The surface of the sex-regulated protein janus-B from Strongyloidea that the binder covered took in a helical stretch near the N-terminus and a patch of helix, strand and loop further along the chain. The binder was an 82-residue helical miniprotein. All structures were generated by a model, and all effects on binding were predicted from those structures rather than measured.

Target sequence (possibly a single domain): MKCFIMSLFRVCSRSAFNTASKFARFSSRPFLVNKAWSHTMPLADVPDVDIDPSGTFKYILIKCTDNSTKEEKHIVRGYYKCHFHADVLKVAREAVGSAFKLKCVGGGRIKHDNAAKDILVYGYSQGYGQADHSISVEILKKRYPDYHITFSNEGY

Starting binder sequence: SVEEWKSFAEELVRFIQENDFSDEEQKELLKFLLEELMASKLSPEEQLEVLNYMKEQFKENNMSDALQPALASFIDRRFDNN

Predicted starting complex, target first:
Amino acid sequence: MKCFIMSLFRVCSRSAFNTASKFARFSSRPFLVNKAWSHTMPLADVPDVDIDPSGTFKYILIKCTDNSTKEEKHIVRGYYKCHFHADVLKVAREAVGSAFKLKCVGGGRIKHDNAAKDILVYGYSQGYGQADHSISVEILKKRYPDYHITFSNEGY
Amino acid sequence: SVEEWKSFAEELVRFIQENDFSDEEQKELLKFLLEELMASKLSPEEQLEVLNYMKEQFKENNMSDALQPALASFIDRRFDNN
């Protein structure tokens, strides 16, 4: 067995011990079922599109799954304030809540010219990959039926 | 070397598959490997090559929903200029 694996074994054992200690401490607390804000919002009420009204910003295509019904749909999220595609996912998770599982299925950028009613979807994420922009464009067309909406799979 | 690091990635996958680790334990193993990779003498281009190999290995071996997004986020925050 290689020395590197033995080192991982030692770190794993230490990490497992620390993790178990955390859980033991929390499981001894009386966690009352304080689920007063447990949302039963149906998947259809999750907005299909939430993007900033203008600018060029990072966006992600998300597979949103209802944890209780296992129904799923794609949603589009993009925010100028986000420096990384992972930040967009974090903001989306905070907004949608824990009733849904969000999986980023790719990223890119959106150029949203609200004055010209023009949206361009392009680019990719190094970590999450390139979104299928044709899916994103179809979703965007439903939200902005009077816009000229296009995508490019080339360049960035 | 890049080949040694690719071998380490394969060994990590096998180790996780052969053991009954929680999602948090798996993430900590990944974090340890990533920290060692970033501290290595490999160039950033070589590090990215190893990271992309790890992504392929995690996908091919159906690694958990805890690991694949964690690796994607790490690569995004470190190497994403797009």

The starting binder, which the model could not place reliably on the target, served as the first working design. Each mutant was made from the working design and compared with it.

## Mutant 1: position 80

Tyrosine in place of Asp80, in the binder's C-terminal loop, gave a poorer predicted binder. The substitution exchanged a small acid for a large aromatic ring, but neither version had a dependable position on the target, so contacts could not explain the difference.

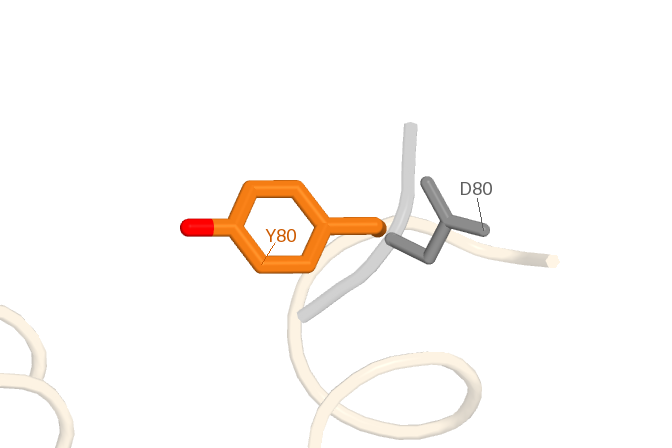
Tyrosine in place of Asp80, with the old binder laid onto the new pose and no target residue near enough to draw; close-ups show old side chains in gray, new ones in orange and target residues in blue. Dashes in these pictures mark polar contacts in a single prediction; a bond that most other predictions lack is treated as absent in the text.

## Mutant 2: position 72

With valine in place of Ala72, in helix 4, the binder was predicted to bind worse. Valine is bulkier and less suited to a helix than alanine, which may have mattered, but the placement on the target remained uncertain.

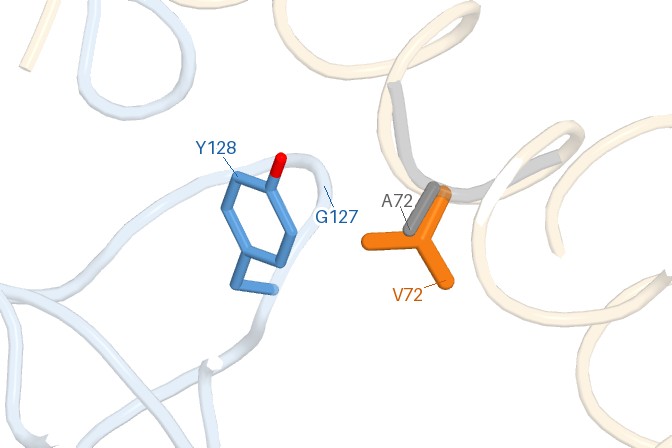
Valine in place of Ala72 near target Gly127 and Tyr128, with the old binder laid onto the new pose.

## Mutant 3: position 76

Glutamate in place of Asp76, also in helix 4, made binding less likely, by the model. The side chain kept its charge and grew by one carbon. Once again there was no trustworthy interface from which to read a cause.

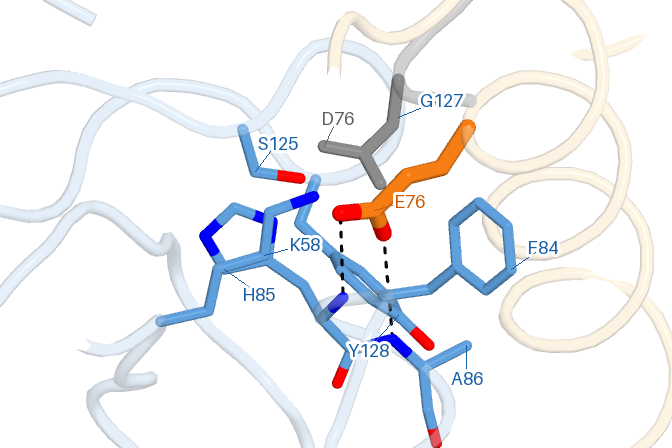
Glutamate in place of Asp76, with target residues including His85, Ala86, Ser125 and Tyr128.

## Mutant 4: position 77

The mutant with tryptophan in place of Arg77 was a poorer predicted binder. Replacing this helix 4 charge with a broad ring did not settle the binder on the target, and the result went unexplained.

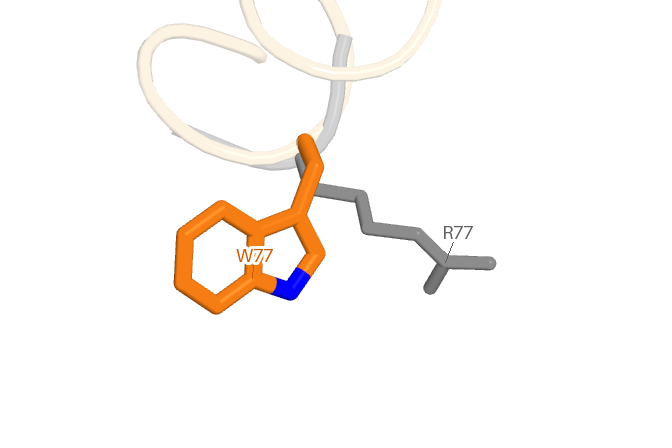
Tryptophan in place of Arg77, with the old binder laid onto the new pose and no target residue close enough to show.

## Mutant 5: positions 33, 69 and 81

Three substitutions came together: phenylalanine in place of Leu33, aspartate in place of Pro69 and arginine in place of Asn81. The mutant was predicted to bind far better and became the working design.

A defined interface now appeared. Phe33, in helix 2, rested against target Phe4. Asp69, in helix 4, formed salt bridges with target Arg93 and Lys103. Arg81, in the terminal loop, lay against target Tyr156 and used its backbone to hydrogen bond with target Lys58, Arg109 and Tyr156. Aromatic contact, charge pairing and removal of a helix-straining proline could all have helped, but their shares could not be separated.

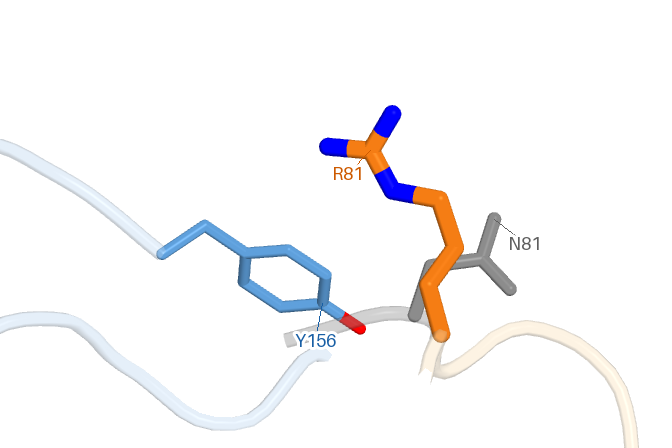
Arginine in place of Asn81, beside target Tyr156.

## Mutant 6: position 11

Glutamine in place of Glu11, in helix 1, left predicted binding essentially unchanged. The glutamate had touched target Met1 and Ile5, whereas the glutamine touched Phe4 and Ile5. These partners are nonpolar, so the charge probably contributed little. Glu11 was retained.

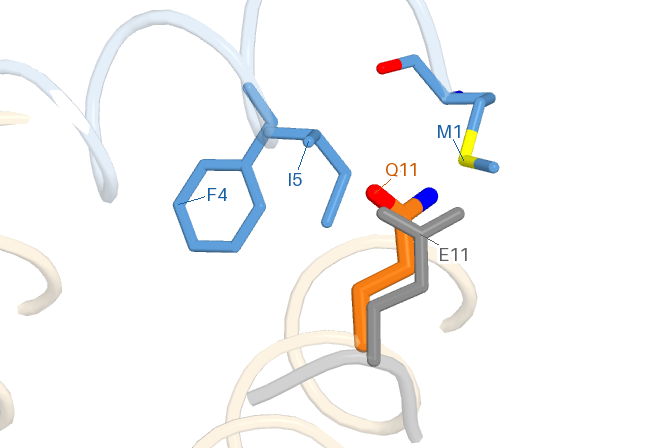
Glutamine in place of Glu11, with target Met1, Phe4 and Ile5.

## Mutant 7: position 69

Leucine in place of Asp69 produced a far poorer predicted binder. The leucine reached target Tyr128 but could not form the salt bridges with Arg93 and Lys103, and binder Arg77 also lost contact with target Phe84. This basic part of the target appeared to need an opposite charge much more than an added hydrophobic contact.

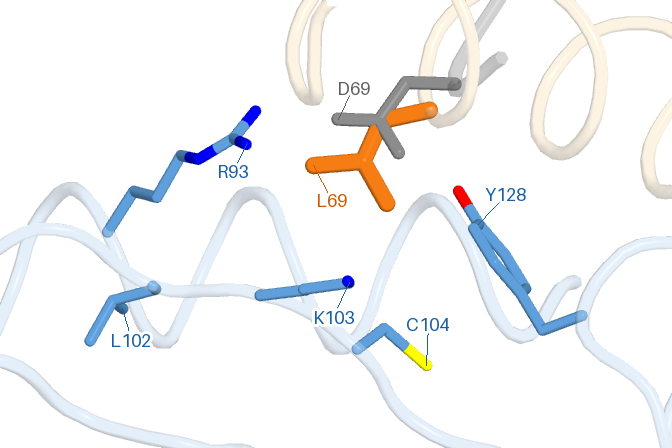
Leucine in place of Asp69, with target residues including Arg93, Lys103 and Tyr128.

## Mutant 8: position 8

With lysine in place of Phe8, in helix 1, the design was more likely to bind, by the model, and the substitution was carried forward. The phenylalanine had touched target Met1 and Phe4, while the lysine touched only Phe4. Binder Glu11 gained contact with Phe4, and the backbone of binder Arg81 lost its hydrogen bond to target Arg109. A flexible lysine may suit the interface edge better than a ring, although the contacts did not clearly account for the gain.

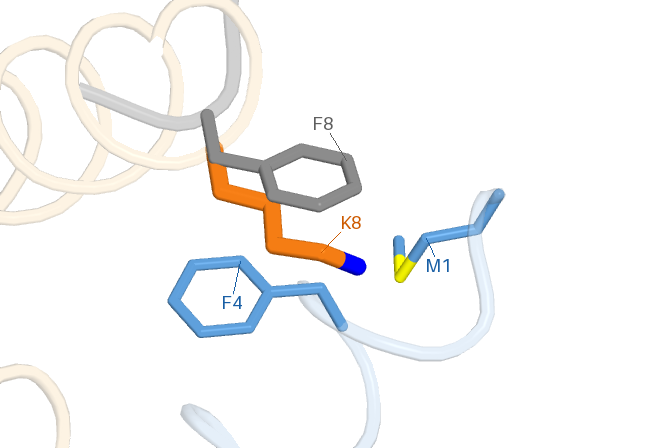
Lysine in place of Phe8, with target Met1 and Phe4.

## Mutant 9: position 65

The binder carrying glutamate in place of Asp65, in helix 4, was predicted to bind worse. The aspartate had lain against target Lys101 and Lys103 and formed salt bridges with both, but the glutamate kept only the bridge to Lys101. Since the charge was the same, the shorter side chain probably fitted this pair of strand lysines better.

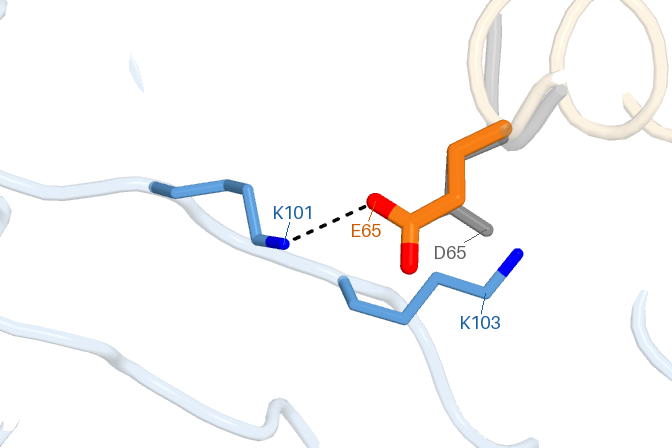
Glutamate in place of Asp65, with target Lys101 and Lys103.

## Mutant 10: position 77

Glutamate in place of Arg77 made the design less likely to bind, by the model. The arginine had rested on target Phe84 and Ala86 and formed a salt bridge with Asp87. The glutamate retained only the Phe84 contact and brought a negative charge close to Asp87, presumably turning attraction into repulsion. Elsewhere, binder Asp80 lost its hydrogen bond to the backbone of target Gln126, while binder Leu29 gained contact with target Leu8.

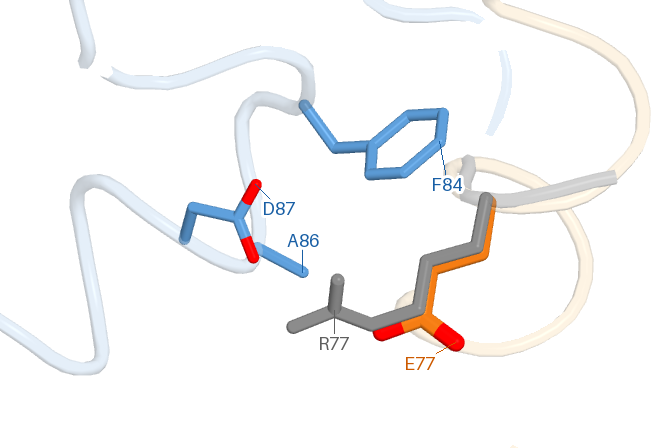
Glutamate in place of Arg77, with target Phe84, Ala86 and Asp87.

## Mutant 11: positions 33, 72 and 81

Isoleucine in place of Phe33, histidine in place of Ala72 and valine in place of Arg81 together gave a poorer predicted binder. Ile33 still met target Phe4, His72 added target Gly127 to the alanine's contact with Tyr128, and binder Leu29 reached target Leu8. Val81, however, made no lasting contact, whereas Arg81 had lain against target Tyr156 and formed backbone hydrogen bonds with it and Lys58. That loss was a plausible cause, but no substitution was tested alone.

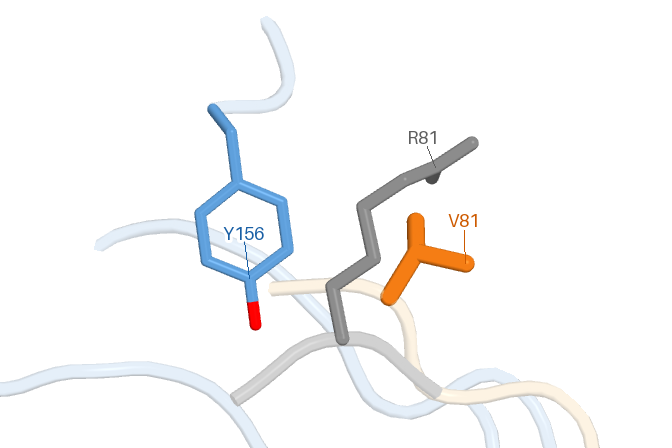
Valine in place of Arg81, with target Tyr156.

## Mutant 12: position 79

Tyrosine in place of Phe79, at the end of helix 4, was predicted to bind about equally well. The phenylalanine had only grazed target Gln126 and Tyr156, and the tyrosine sat more firmly against Gln126. The added hydroxyl found no hydrogen-bond partner on the target, which may explain the lack of effect. Phe79 stayed.

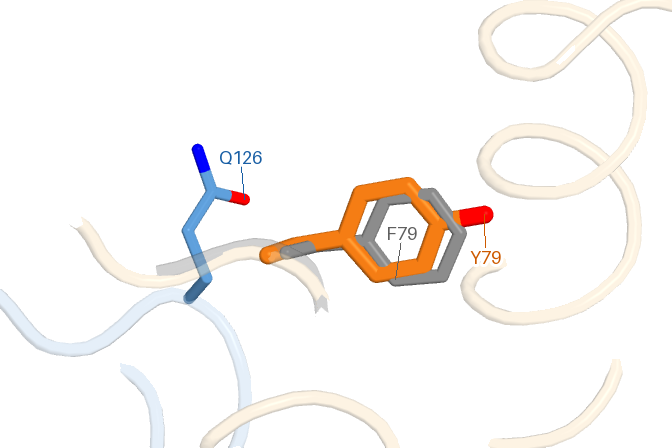
Tyrosine in place of Phe79, beside target Gln126.

## Mutant 13: position 80

A poorer predicted binder resulted from phenylalanine in place of Asp80. The aspartate had hydrogen bonded to target His85, Tyr156 and the backbone of Gln126, while touching Ser125 and Gln126. The phenylalanine exchanged all of this for contact with target Phe84. The site seemed to favor a compact polar group over a ring, consistent with the earlier tyrosine result.

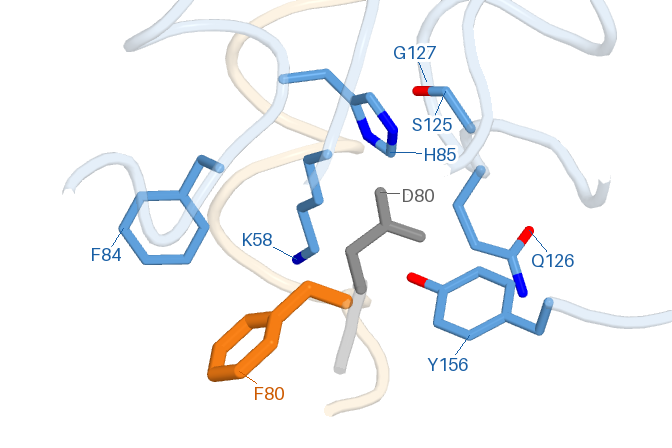
Phenylalanine in place of Asp80, with target residues including Phe84, His85, Gln126 and Tyr156.

## Mutant 14: positions 8, 76 and 80

This mutant combined histidine in place of Lys8, leucine in place of Asp76 and glutamate in place of Asp80. It was far less likely to bind, by the model, and could no longer be positioned reliably.

In the working design, Lys8 touched target Phe4 and Asp80 made the polar contacts just described. Asp76 lay against target His85 and Tyr128 and hydrogen bonded to Ser125, the His85 side chain and the backbone of His85 and Ala86. Leucine can form none of those side-chain bonds, but this mutant alone could not assign the blame.

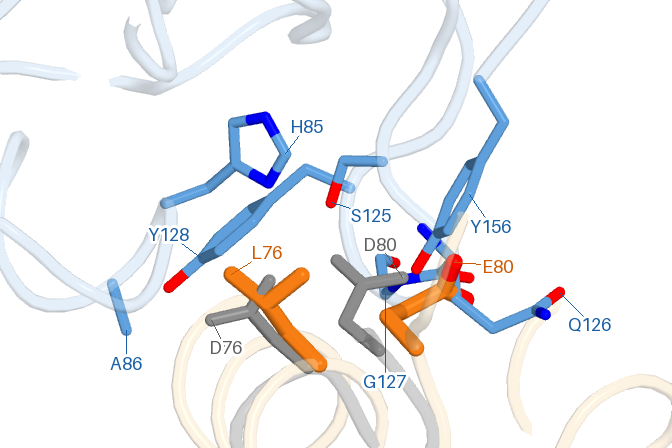
Leucine in place of Asp76 and glutamate in place of Asp80, laid onto the earlier design's pose near target His85, Ala86, Ser125 and Tyr156.

## Mutant 15: position 77

With proline in place of Arg77, the design was predicted to bind far worse. The proline touched target Phe84 but lost Ala86 and the salt bridge with Asp87. Distant contacts also disappeared: those of binder Leu12 and Phe15 with target Leu8, and of binder Phe21 with target Cys12. New contacts from binder Ala72 to target Gly127 and binder Asn82 to target Tyr156 did not compensate. Proline lacks the backbone hydrogen that a helix needs, so it may have distorted helix 4 and shifted the whole binder.

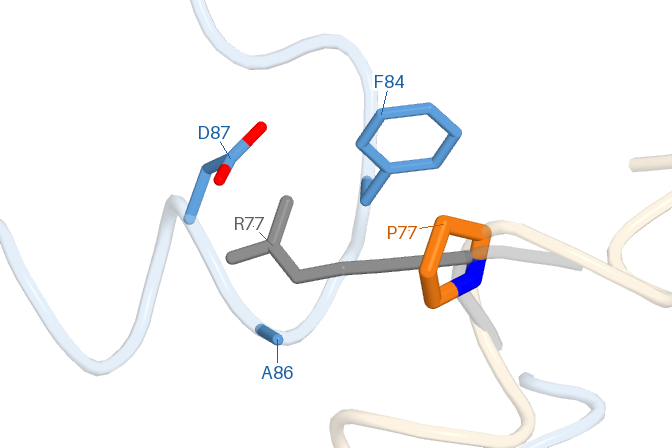
Proline in place of Arg77, with target Phe84, Ala86 and Asp87.

## Mutant 16: position 76

On its own, leucine in place of Asp76 gave a far poorer predicted binder. The model again failed to settle on an interface, so this substitution was sufficient to reproduce the collapse of mutant 14. Leucine is similar in size to aspartate but nonpolar, and it probably left the polar groups of target His85, Ala86 and Ser125 without a partner.

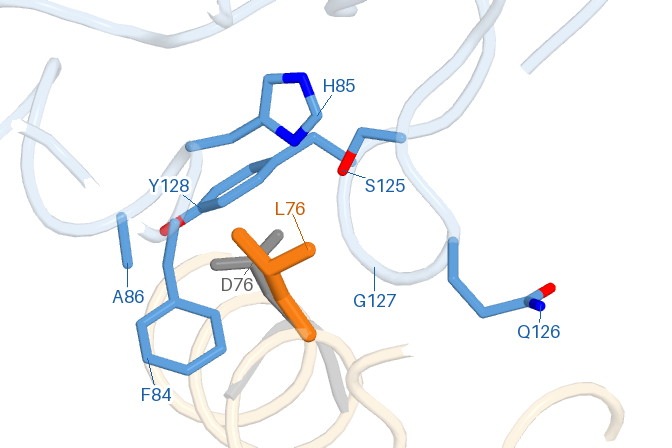
Leucine in place of Asp76, laid onto the earlier design's pose near target His85, Ala86, Ser125 and Tyr128.

## Mutant 17: position 80

Glutamine in place of Asp80 made binding about as likely as before, by the model. Like the aspartate, it hydrogen bonded to target Tyr156 and the Gln126 backbone. It lost the bond to His85 but gained one to the backbone of target Tyr124, and it lay against His85, Ser125 and Tyr156. Hydrogen bonding therefore seemed more important here than charge. Asp80 was kept.

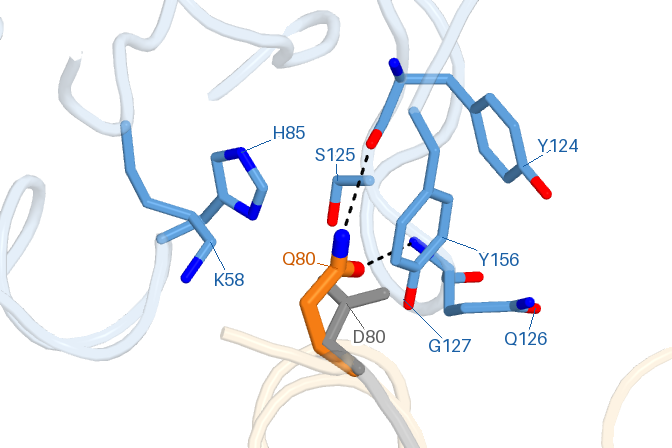
Glutamine in place of Asp80, with target residues including His85, Tyr124, Gln126 and Tyr156.

## Mutant 18: position 77

The mutant with tyrosine in place of Arg77 was a better predicted binder and became the working design. The tyrosine kept the contacts with target Phe84 and Ala86, lay against Asp87 as well, and replaced the salt bridge to Asp87 with a hydrogen bond. Binder Asp80 gained a salt bridge with target Lys58 but lost its bond to the Gln126 backbone, and binder Asp76 lost its bond to target Ser125.

A ring tipped with a hydroxyl plausibly suited a site that is both nonpolar and acidic. A ring alone might not suffice, since tryptophan had fared worse, though in a design without a settled interface.

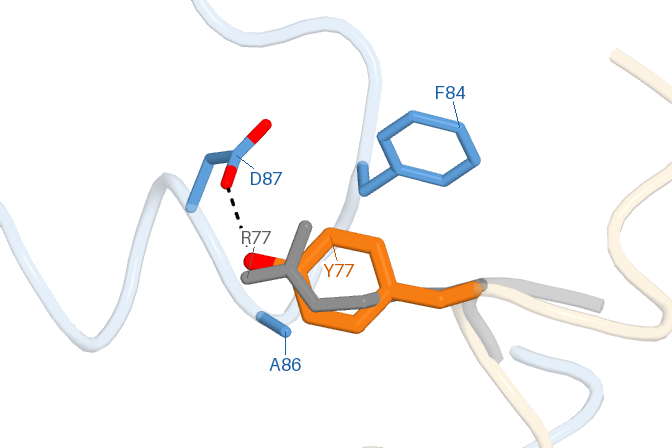
Tyrosine in place of Arg77, with target Phe84, Ala86 and Asp87.

## Mutant 19: position 76

Asparagine in place of Asp76 was predicted to bind far worse. The asparagine nevertheless kept the hydrogen bonds to target His85 and Ala86 and the contact with Tyr128, and it added bonds to Ser125 and the Gln126 backbone. Binder Lys55 lost its own bond to that backbone.

These contacts did not explain so large a drop. A charged carboxylate may accept hydrogen bonds here more strongly than a neutral amide. Together with the leucine and glutamate results, this suggested that both the charge and the short reach of aspartate mattered.

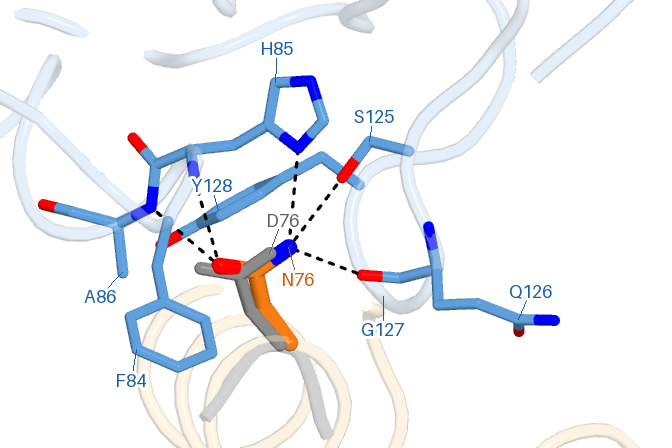
Asparagine in place of Asp76, with target residues including His85, Ala86, Ser125 and Gln126.

## What the target favored

The best design overall was mutant 18, which differed from the start by Lys8, Phe33, Asp69, Tyr77 and Arg81. It was a far better predicted binder than the starting design, with a confidently modelled interface.

Final binder sequence: SVEEWKSKAEELVRFIQENDFSDEEQKELLKFFLEELMASKLSPEEQLEVLNYMKEQFKENNMSDALQDALASFIDYRFDRN

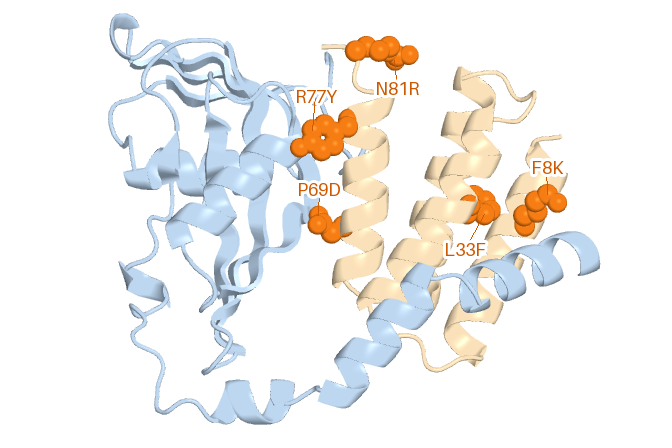
The whole final complex, with the target in pale blue, the binder in pale orange and the side chains that differ from the start as orange spheres.

The predictions favored a binder anchored by the polar residues of helix 4. They called for aspartate at position 76, against target His85 and Ala86, and for aspartates at 65 and 69, facing target Lys101, Lys103 and Arg93. Position 77 did best with tyrosine, which covered target Phe84 and Ala86 while hydrogen bonding to Asp87. Position 80 accepted either aspartate or glutamine as a partner for target Tyr156, which the backbone of Arg81 also engaged.

A second, largely hydrophobic contact covered the target's N-terminal helical stretch, from Phe4 to Phe17, using binder Leu12, Phe15, Phe21, Leu29, Phe32 and Phe33. Most of these were never varied. At its edge, lysine was preferred to phenylalanine at position 8, while conservative changes at binder positions 11 and 79 made little difference.

The predictions argued against lengthening Asp65, placing leucine at 69, introducing an acid or proline at 77, or putting an aromatic ring at 80. Above all, they argued against replacing Asp76, even with a residue as similar as asparagine.